Client: A glutamate sits amid the largely hydrophobic surface I want to bind on YvkB, from Schleiferilactobacillus. My starting design is a 67-residue minibinder.

The target sequence is: MGNNDDLQLFRDAHLLDDMTPKQVSILAAAIDVFAENGYANSSTKEIARRAGVAEGNIFSTFTNKRGLLHAIIDPVRESLFPRAMDELVKYKLATKYATLREFLDNIIRDRIDYLRNNQKVIKIFVAELFYDQSLRRQFVKKFPVAYWLQFDRQFIHLKHLGQLVNWNNREIGAVMSGIIGEVFFGYLFFGQPLSDKTVQNTINTLVDVLTPHEA

The starting binder is: MTNEEFRKLTYKFVKDTAKNKGKDTKEEFLKFFKKVVKKSGKPSPKLLLRAIAMGKLVIFLFKFFLS

The predicted pose of the binder on its target:
């Protein structure tokens, strides 16, 4: 039986409402196996064993291994990522912060908590983004302009306070994402710990890089 | 090479790419990759894969943010 925490995002978004308990067990097991072994090295036989079902039940609902993968990654693209971004905007970006450090502390810790709680699903999706150019294109194309505007508003605010380097906002976003992304990739794919010390060092690094003092 | 040494090289790669306005990201990646190889001496396959993955990630992010 898979880890129910792996499906909490799916439940909260009501993506499981039309599934039987057996189908939910298959999905949970698939998340475990794909995250542990990688998609290519996973088998539907092992997934069925972990779900406590006959392999035929996987084929009847999900068609094949690829169909099972898409049952995980398509909702991430279409529902779970937009929902996560909406929550980030509502609870963390709508606030105007007094300092760069306060802003980074709130955003980075929120995103780290999200990663810790959803690591298997995120790992599967990010791995597929590496291999599937069509998925990358769709992901980029569907990124709402409204999210860009919310980051822009916060960056402009912090610049007016003298708290943020006067770089192009997209360059600031790329630098933030690159430094945070290194920590995420090390954790997800390369066995690096995601300790409180690592999180604090990441925040300190970004404050150092993005504070105008270095001029 | 230690995890902290790798992170410092990655952070410099990200900063240098931003200074170039996200242009010439392949040149910045090659500089980064050469530094990883030089500093490690005899880099493991896992380290090389990590450096390549970071190169692809940084190139994607700058394209995503600056496009």
């Amino acid at each position: 039986m898979g880890n129910n925490d792996d499906l909490q995002l799916f439940r909260d978004a009501h993506l499981l409402d039309d599934m039987t308990p057996k189908q939910v067990s298959i999905l949970a097991a698939a998340i475990d196996v794909f995250a542990e072994n990688g998609y290519a090295n996973s088998s539907t036989k092992e997934i069925a064993r972990r779900a406590g079902v006959a392999e035929g039940n996987i084929f009847s609902t999900f068609t094949n291994k690829r169909g099972l993968l898409h049952a995980i990654i398509d909702p991430v693209r279409e529902s779970l990522f937009p929902r996560a971004m909406d929550e980030l905007v509502k609870y963390k970006l709508a606030t105007k912060y007094a300092t760069l450090r306060e802003f980074l502390d709130n955003i980075i810790r929120d995103r780290i908590d999200y990663l810790r709680n959803n690591q298997k699903v995120i790992k599967i999706f990010v791995a597929e983004l590496f291999y599937d150019q069509s998925l990358r294109r769709q992901f980029v194309k569907k990124f709402p302009v409204a999210y860009w505007l919310q980051f822009d508003r916060q960056f402009i605010h912090l610049k007016h306070l003298g708290q943020l380097v006067n770089w192009n906002n997209r360059e600031i976003g790329a630098v933030m994402s690159g430094i945070i992304g290194e920590v995420f990739f090390g954790y997800l794919f390369f066995g690096q710990p995601l300790s409180d010390k690592t999180v604090q060092n990441t925040i300190n690094t970004l404050v150092d890089v993005l504070t105008p003092h270095e001029a | 090479m230690t995890n902290e040494e790798f992170r410092k090289l990655t952070y410099k790669f990200v900063k240098d790419t931003a200074k170039n306005k996200g242009k010439d990201t392949k040149e910045e990646f090659l500089k980064f990759f050469k530094k990883v190889v030089k500093k490690s001496g005899k880099p493991s396959p896992k380290l090389l894969l990590r450096a390549i993955a970071m190169g692809k990630l940084v190139i994607f992010l700058f394209k995503f943010f600056l496009s």

Consultant: That glutamate is the target's E182, which forms salt bridges with the binder's R7 and R50. Binder helices 1 and 3 make most of the contacts, and every residue I mention above 100 belongs to the target. All structures and outcomes here are computed, not measured. Each design is compared with the reference, the best one so far.

Client: What does V14->I do, in binder helix 1?

Consultant: Predicted affinity is higher. Valine touches the target's V175 and G178, and isoleucine keeps both while reaching I179. Binder Y11 also comes against E182. The extra carbon probably fills a little hydrophobic space. This becomes the reference.

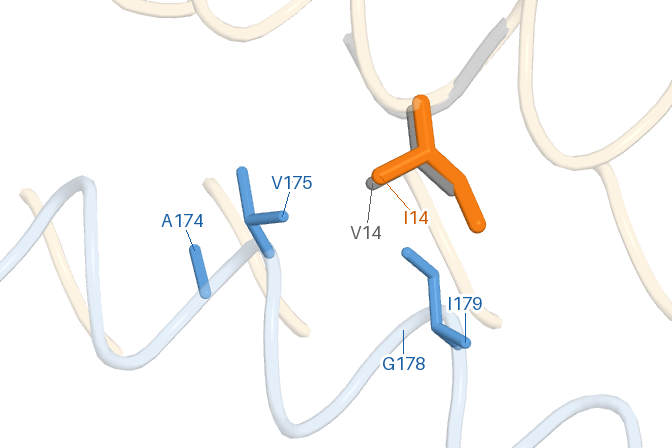
V14->I near target V175, G178 and I179, with the old side chain gray, the new one orange and target residues blue. The close-ups each come from a single predicted structure, whose polar contacts are dashed; only those that persist from model to model count as bonds in the text.

Client: What about L49->K together with A53->F, in helix 3?

Consultant: The pair is predicted to be advantageous, and both mutations stay. Position 49 only grazes the target's F190 with either residue. At 53, phenylalanine keeps alanine's contacts with F185 and F190 and adds F130, which binder K56 lets go. A ring suits this aromatic cluster, but the two changes come together, so neither can take the credit.

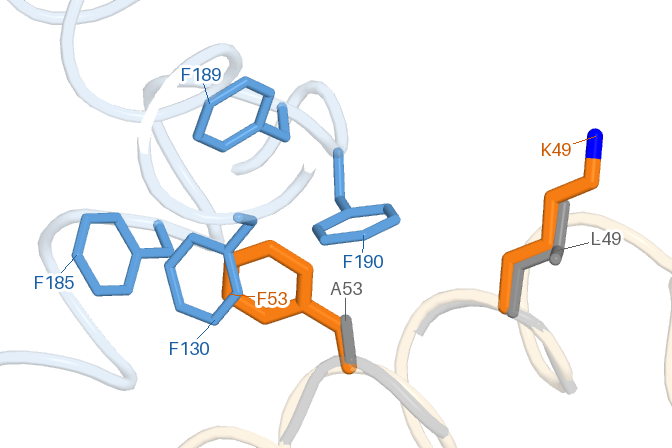
A53->F and L49->K with target F130, F185, F189 and F190.

Client: And returning to valine with I14->V?

Consultant: That comes out behind in the prediction. The contact with target I179 disappears, and binder Y11 loses its packing and hydrogen bond with E182. Isoleucine is thus preferred in both backgrounds, and the reference keeps it.

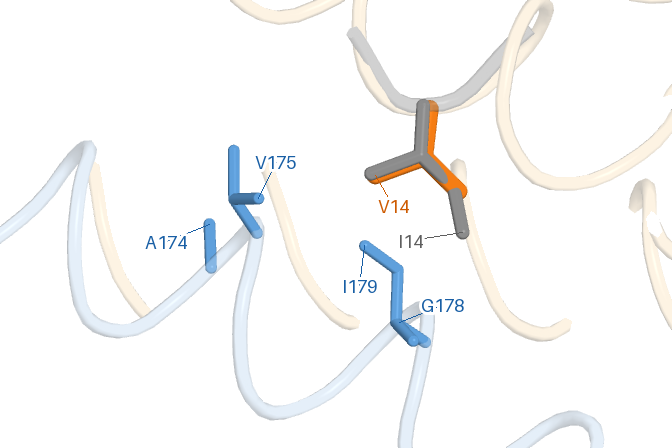
I14->V beside target V175, G178 and I179.

Client: How does F53->L compare?

Consultant: It is predicted to be tolerated, with no real change. Leucine holds only F190, giving up F130 and F185, while binder K56 returns to F130. That may partly compensate, and it suggests a ring is not essential at 53. The reference retains F53.

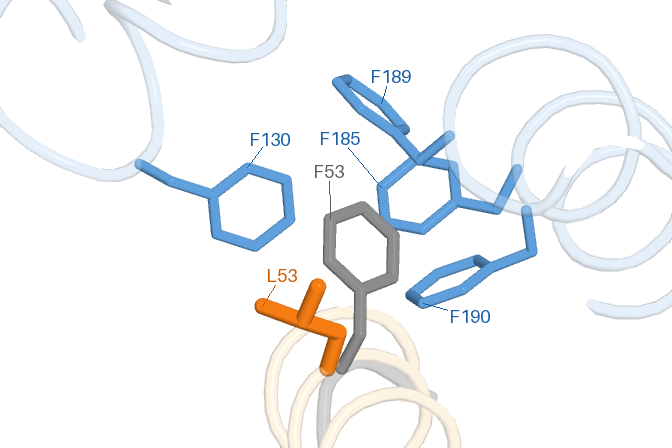
F53->L among target F130, F185, F189 and F190.

Client: What happens with F64->I, near the end of helix 3?

Consultant: The mutation is computed to be unfavorable. Phenylalanine spans the target's V140 and W148, whereas isoleucine reaches only V140. The shorter, branched side chain seems a poor substitute for a ring against tryptophan, so F64 stays.

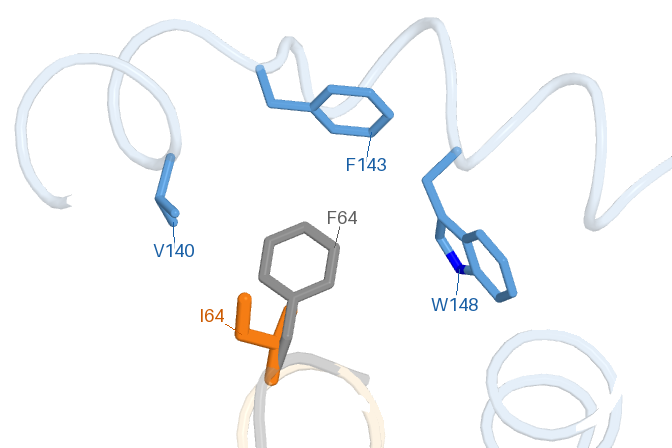
F64->I with target V140, F143 and W148.

Client: And L66->M, in the same stretch?

Consultant: Predicted affinity is essentially unchanged. Both side chains lie against the target's R170 and E171, whose carbon stems can presumably accommodate either hydrophobic shape. The reference keeps leucine.

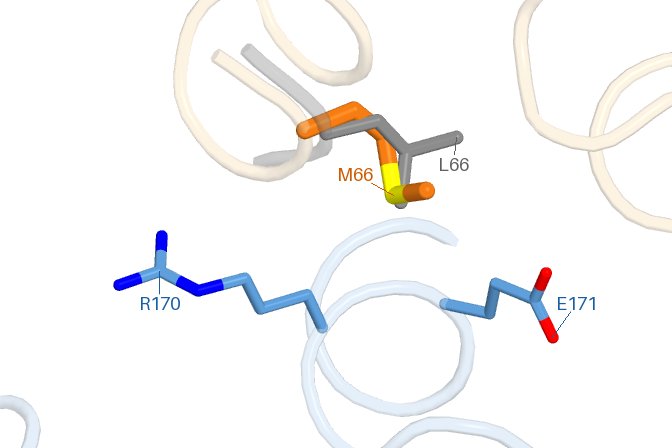
L66->M next to target R170 and E171.

Client: What does I14->W do?

Consultant: It is predicted to be severely damaging. Isoleucine fits against V175, G178 and I179, but with tryptophan the binder has no reliable modelled placement, so I cannot describe new contacts. The likely reason is that the double ring is too large for the space between the helices. I14 remains.

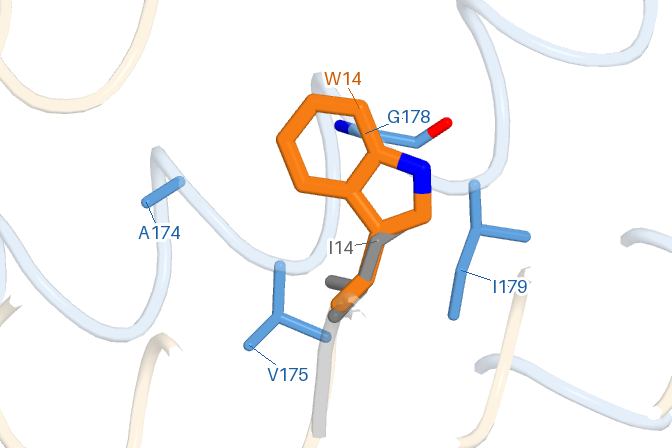
I14->W at the site of target V175, G178 and I179.

Client: How about L57->F, in the middle of helix 3?

Consultant: This design comes out ahead in the prediction. Leucine touches the target's G181 and F185, and phenylalanine extends that to S177 and G178. Glycines have no side chain, so they plausibly leave a shallow hollow where a flat ring can lie. Binder K56 also regains F130, though Y11 loses its hydrogen bond to E182. F57 joins the reference.

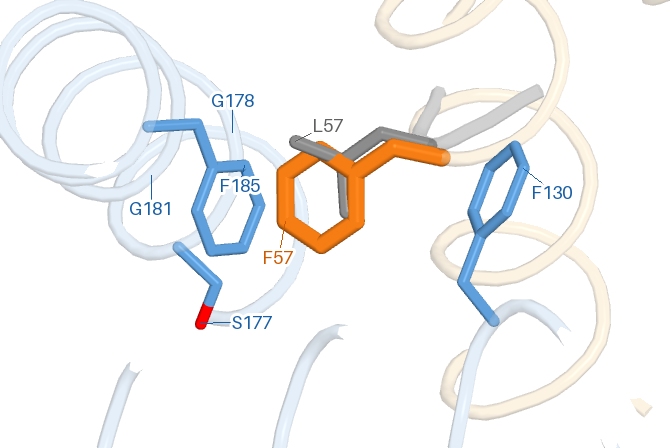
L57->F with target F130, S177, G178, G181 and F185.

Client: What about L61->N, one turn along?

Consultant: It is predicted to be harmless, though no gain. Leucine rests on the target's A174 and S177, while asparagine hydrogen bonds to the A174 backbone and to S177. Those bonds may offset the lost packing, which includes binder F57 on S177 and F65 on R170. The reference is unchanged.

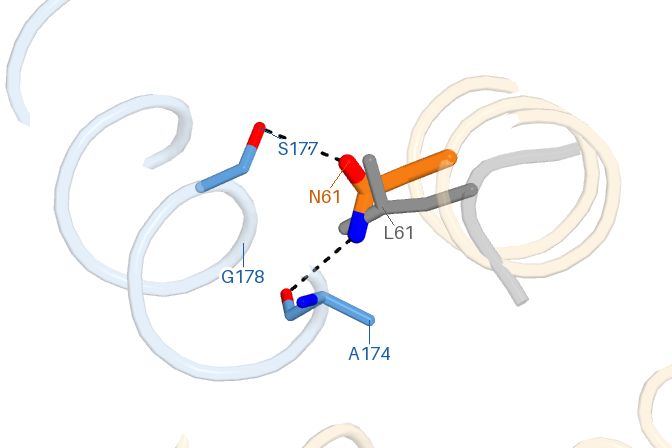
L61->N near target A174, S177 and G178.

Client: And N3->D, at the start of helix 1?

Consultant: Predicted affinity is lower. Asparagine sits against the target's loop residue Q192 and hydrogen bonds to it, while aspartate hardly makes contact. The swap removes a hydrogen bond donor and adds a negative charge, either of which could explain the loss. N3 stays.

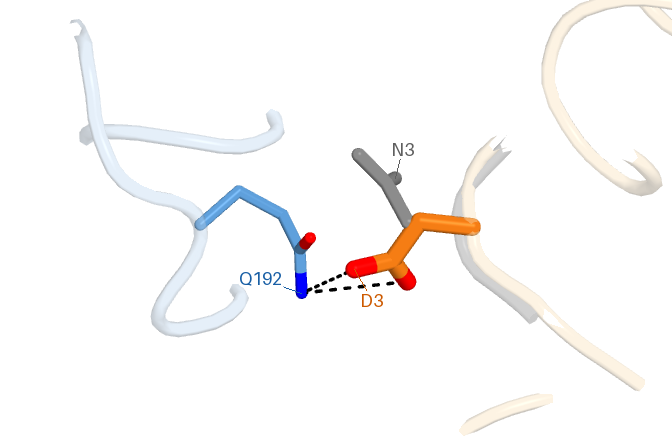
N3->D beside target Q192.

Client: What does K21->G do, in the binder's loop?

Consultant: The prediction is about level with the reference. Lysine makes a salt bridge with the target's E171, which glycine only brushes. That bridge apparently adds little, perhaps because water competes for charges at the interface's edge. The mutation is not carried forward.

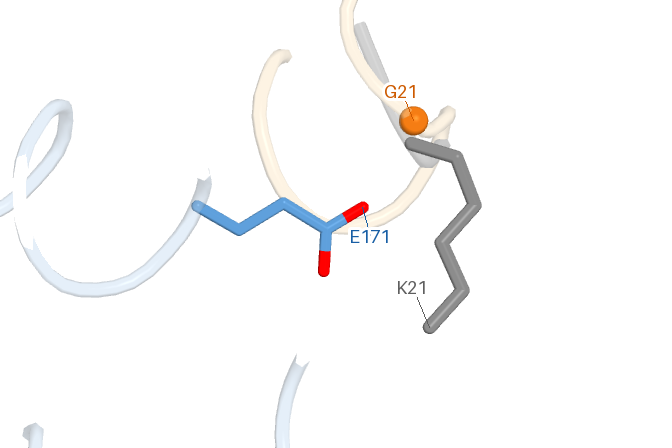
K21->G near target E171.

Client: How does F62->I fare, back in helix 3?

Consultant: It is computed to be neutral. Phenylalanine touches the target's A174, while isoleucine has no consistent partner. Elsewhere, binder K15 moves from V209 to W167, K19 also meets W167, and Y11 regains its hydrogen bond to E182. Losses and gains may cancel, or the A174 contact may simply be minor. We keep F62.

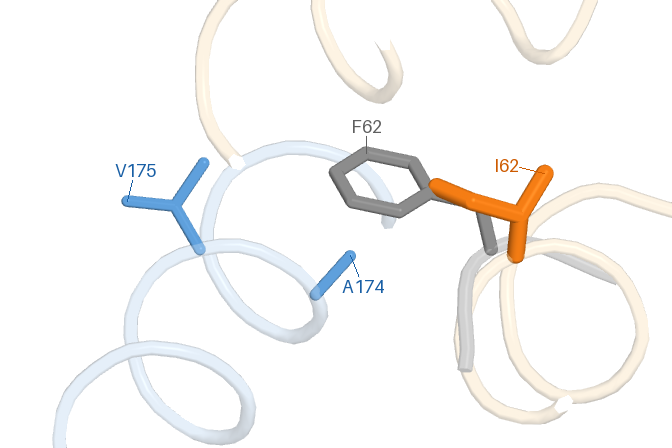
F62->I with target A174 and V175.

Client: What about K15->L, in helix 1?

Consultant: The change is predicted to be helpful. Lysine touches only the target's V209, whereas leucine contacts both V209 and V175, although binder Y11 slips off E182. Two valines offer nothing to a positive charge, so a hydrophobic side chain is probably the better match. This is the new reference.

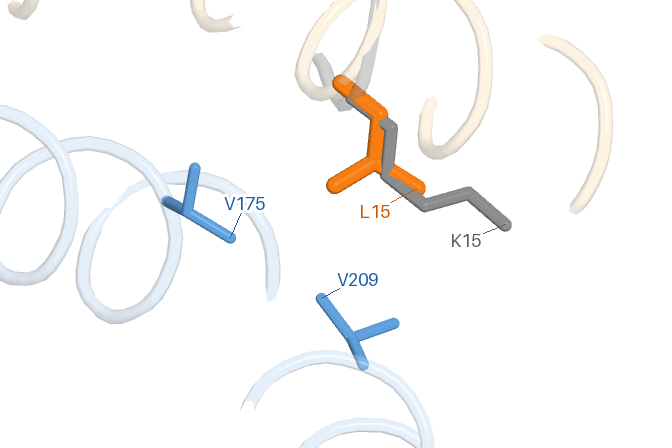
K15->L beside target V175 and V209.

Client: And L61->I?

Consultant: Predicted affinity holds about steady. Isoleucine keeps leucine's contacts with A174 and S177. Binder K56 loses F130 and F64 loses W148, with no evident cost, which cautions against blaming the F64->I result on W148 alone. L61 stays.

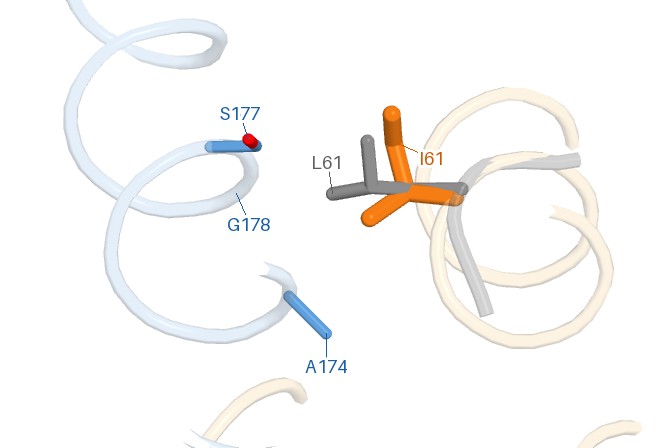
L61->I near target A174, S177 and G178.

Client: What happens with R50->H and F65->L together, both in helix 3?

Consultant: The combination is predicted to be harmful. Histidine keeps arginine's contacts with F190 and Q192 but loses the salt bridge to E182. At 65, phenylalanine covers W148, R170, G173, A174 and S177, while leucine packs only against A174 and makes a backbone hydrogen bond to R170. Either loss could be responsible, and neither mutation is adopted.

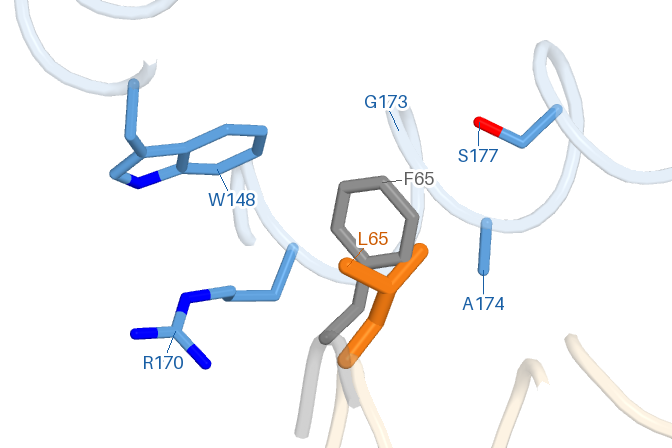
F65->L with target W148, R170, G173, A174 and S177.

Client: Which design is best overall?

Consultant: It is the one carrying V14->I, K15->L, L49->K, A53->F and L57->F. It comes out far ahead of the start in the prediction, with a confidently modelled interface.

Its sequence is: MTNEEFRKLTYKFILDTAKNKGKDTKEEFLKFFKKVVKKSGKPSPKLLKRAIFMGKFVIFLFKFFLS

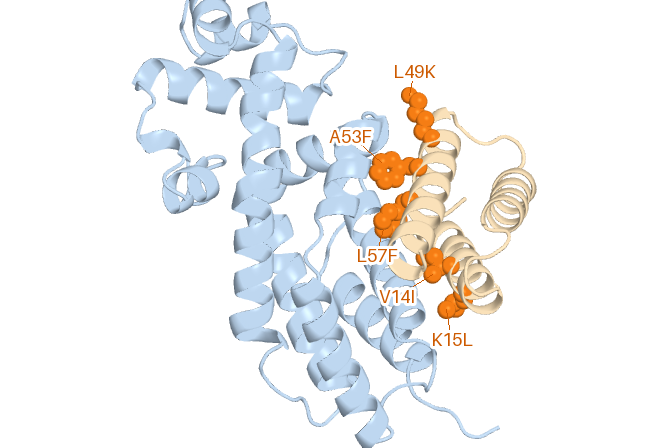
The final complex, with the target pale blue, the binder pale orange and side chains that differ from the start as orange spheres.

Client: So what does this target want from a binder?

Consultant: The predictions favor hydrophobic side chains sized to the target helix that runs through V175, G178 and G181. Binder position 14 prefers isoleucine, which reaches I179, and 15 prefers leucine between V175 and V209. Phenylalanine suits 57, over the glycines and F185, and 64, beside V140 and W148. At 53, phenylalanine and leucine serve about equally near F190.

Among polar contacts, they favor N3 against Q192. R50, paired with E182, is worth keeping along with F65, though their separate contributions are unknown. Positions 21, 61, 62 and 66 accept the substitutions tried. Avoid tryptophan or a return to valine at 14, aspartate at 3, isoleucine at 64, and histidine at 50 combined with leucine at 65.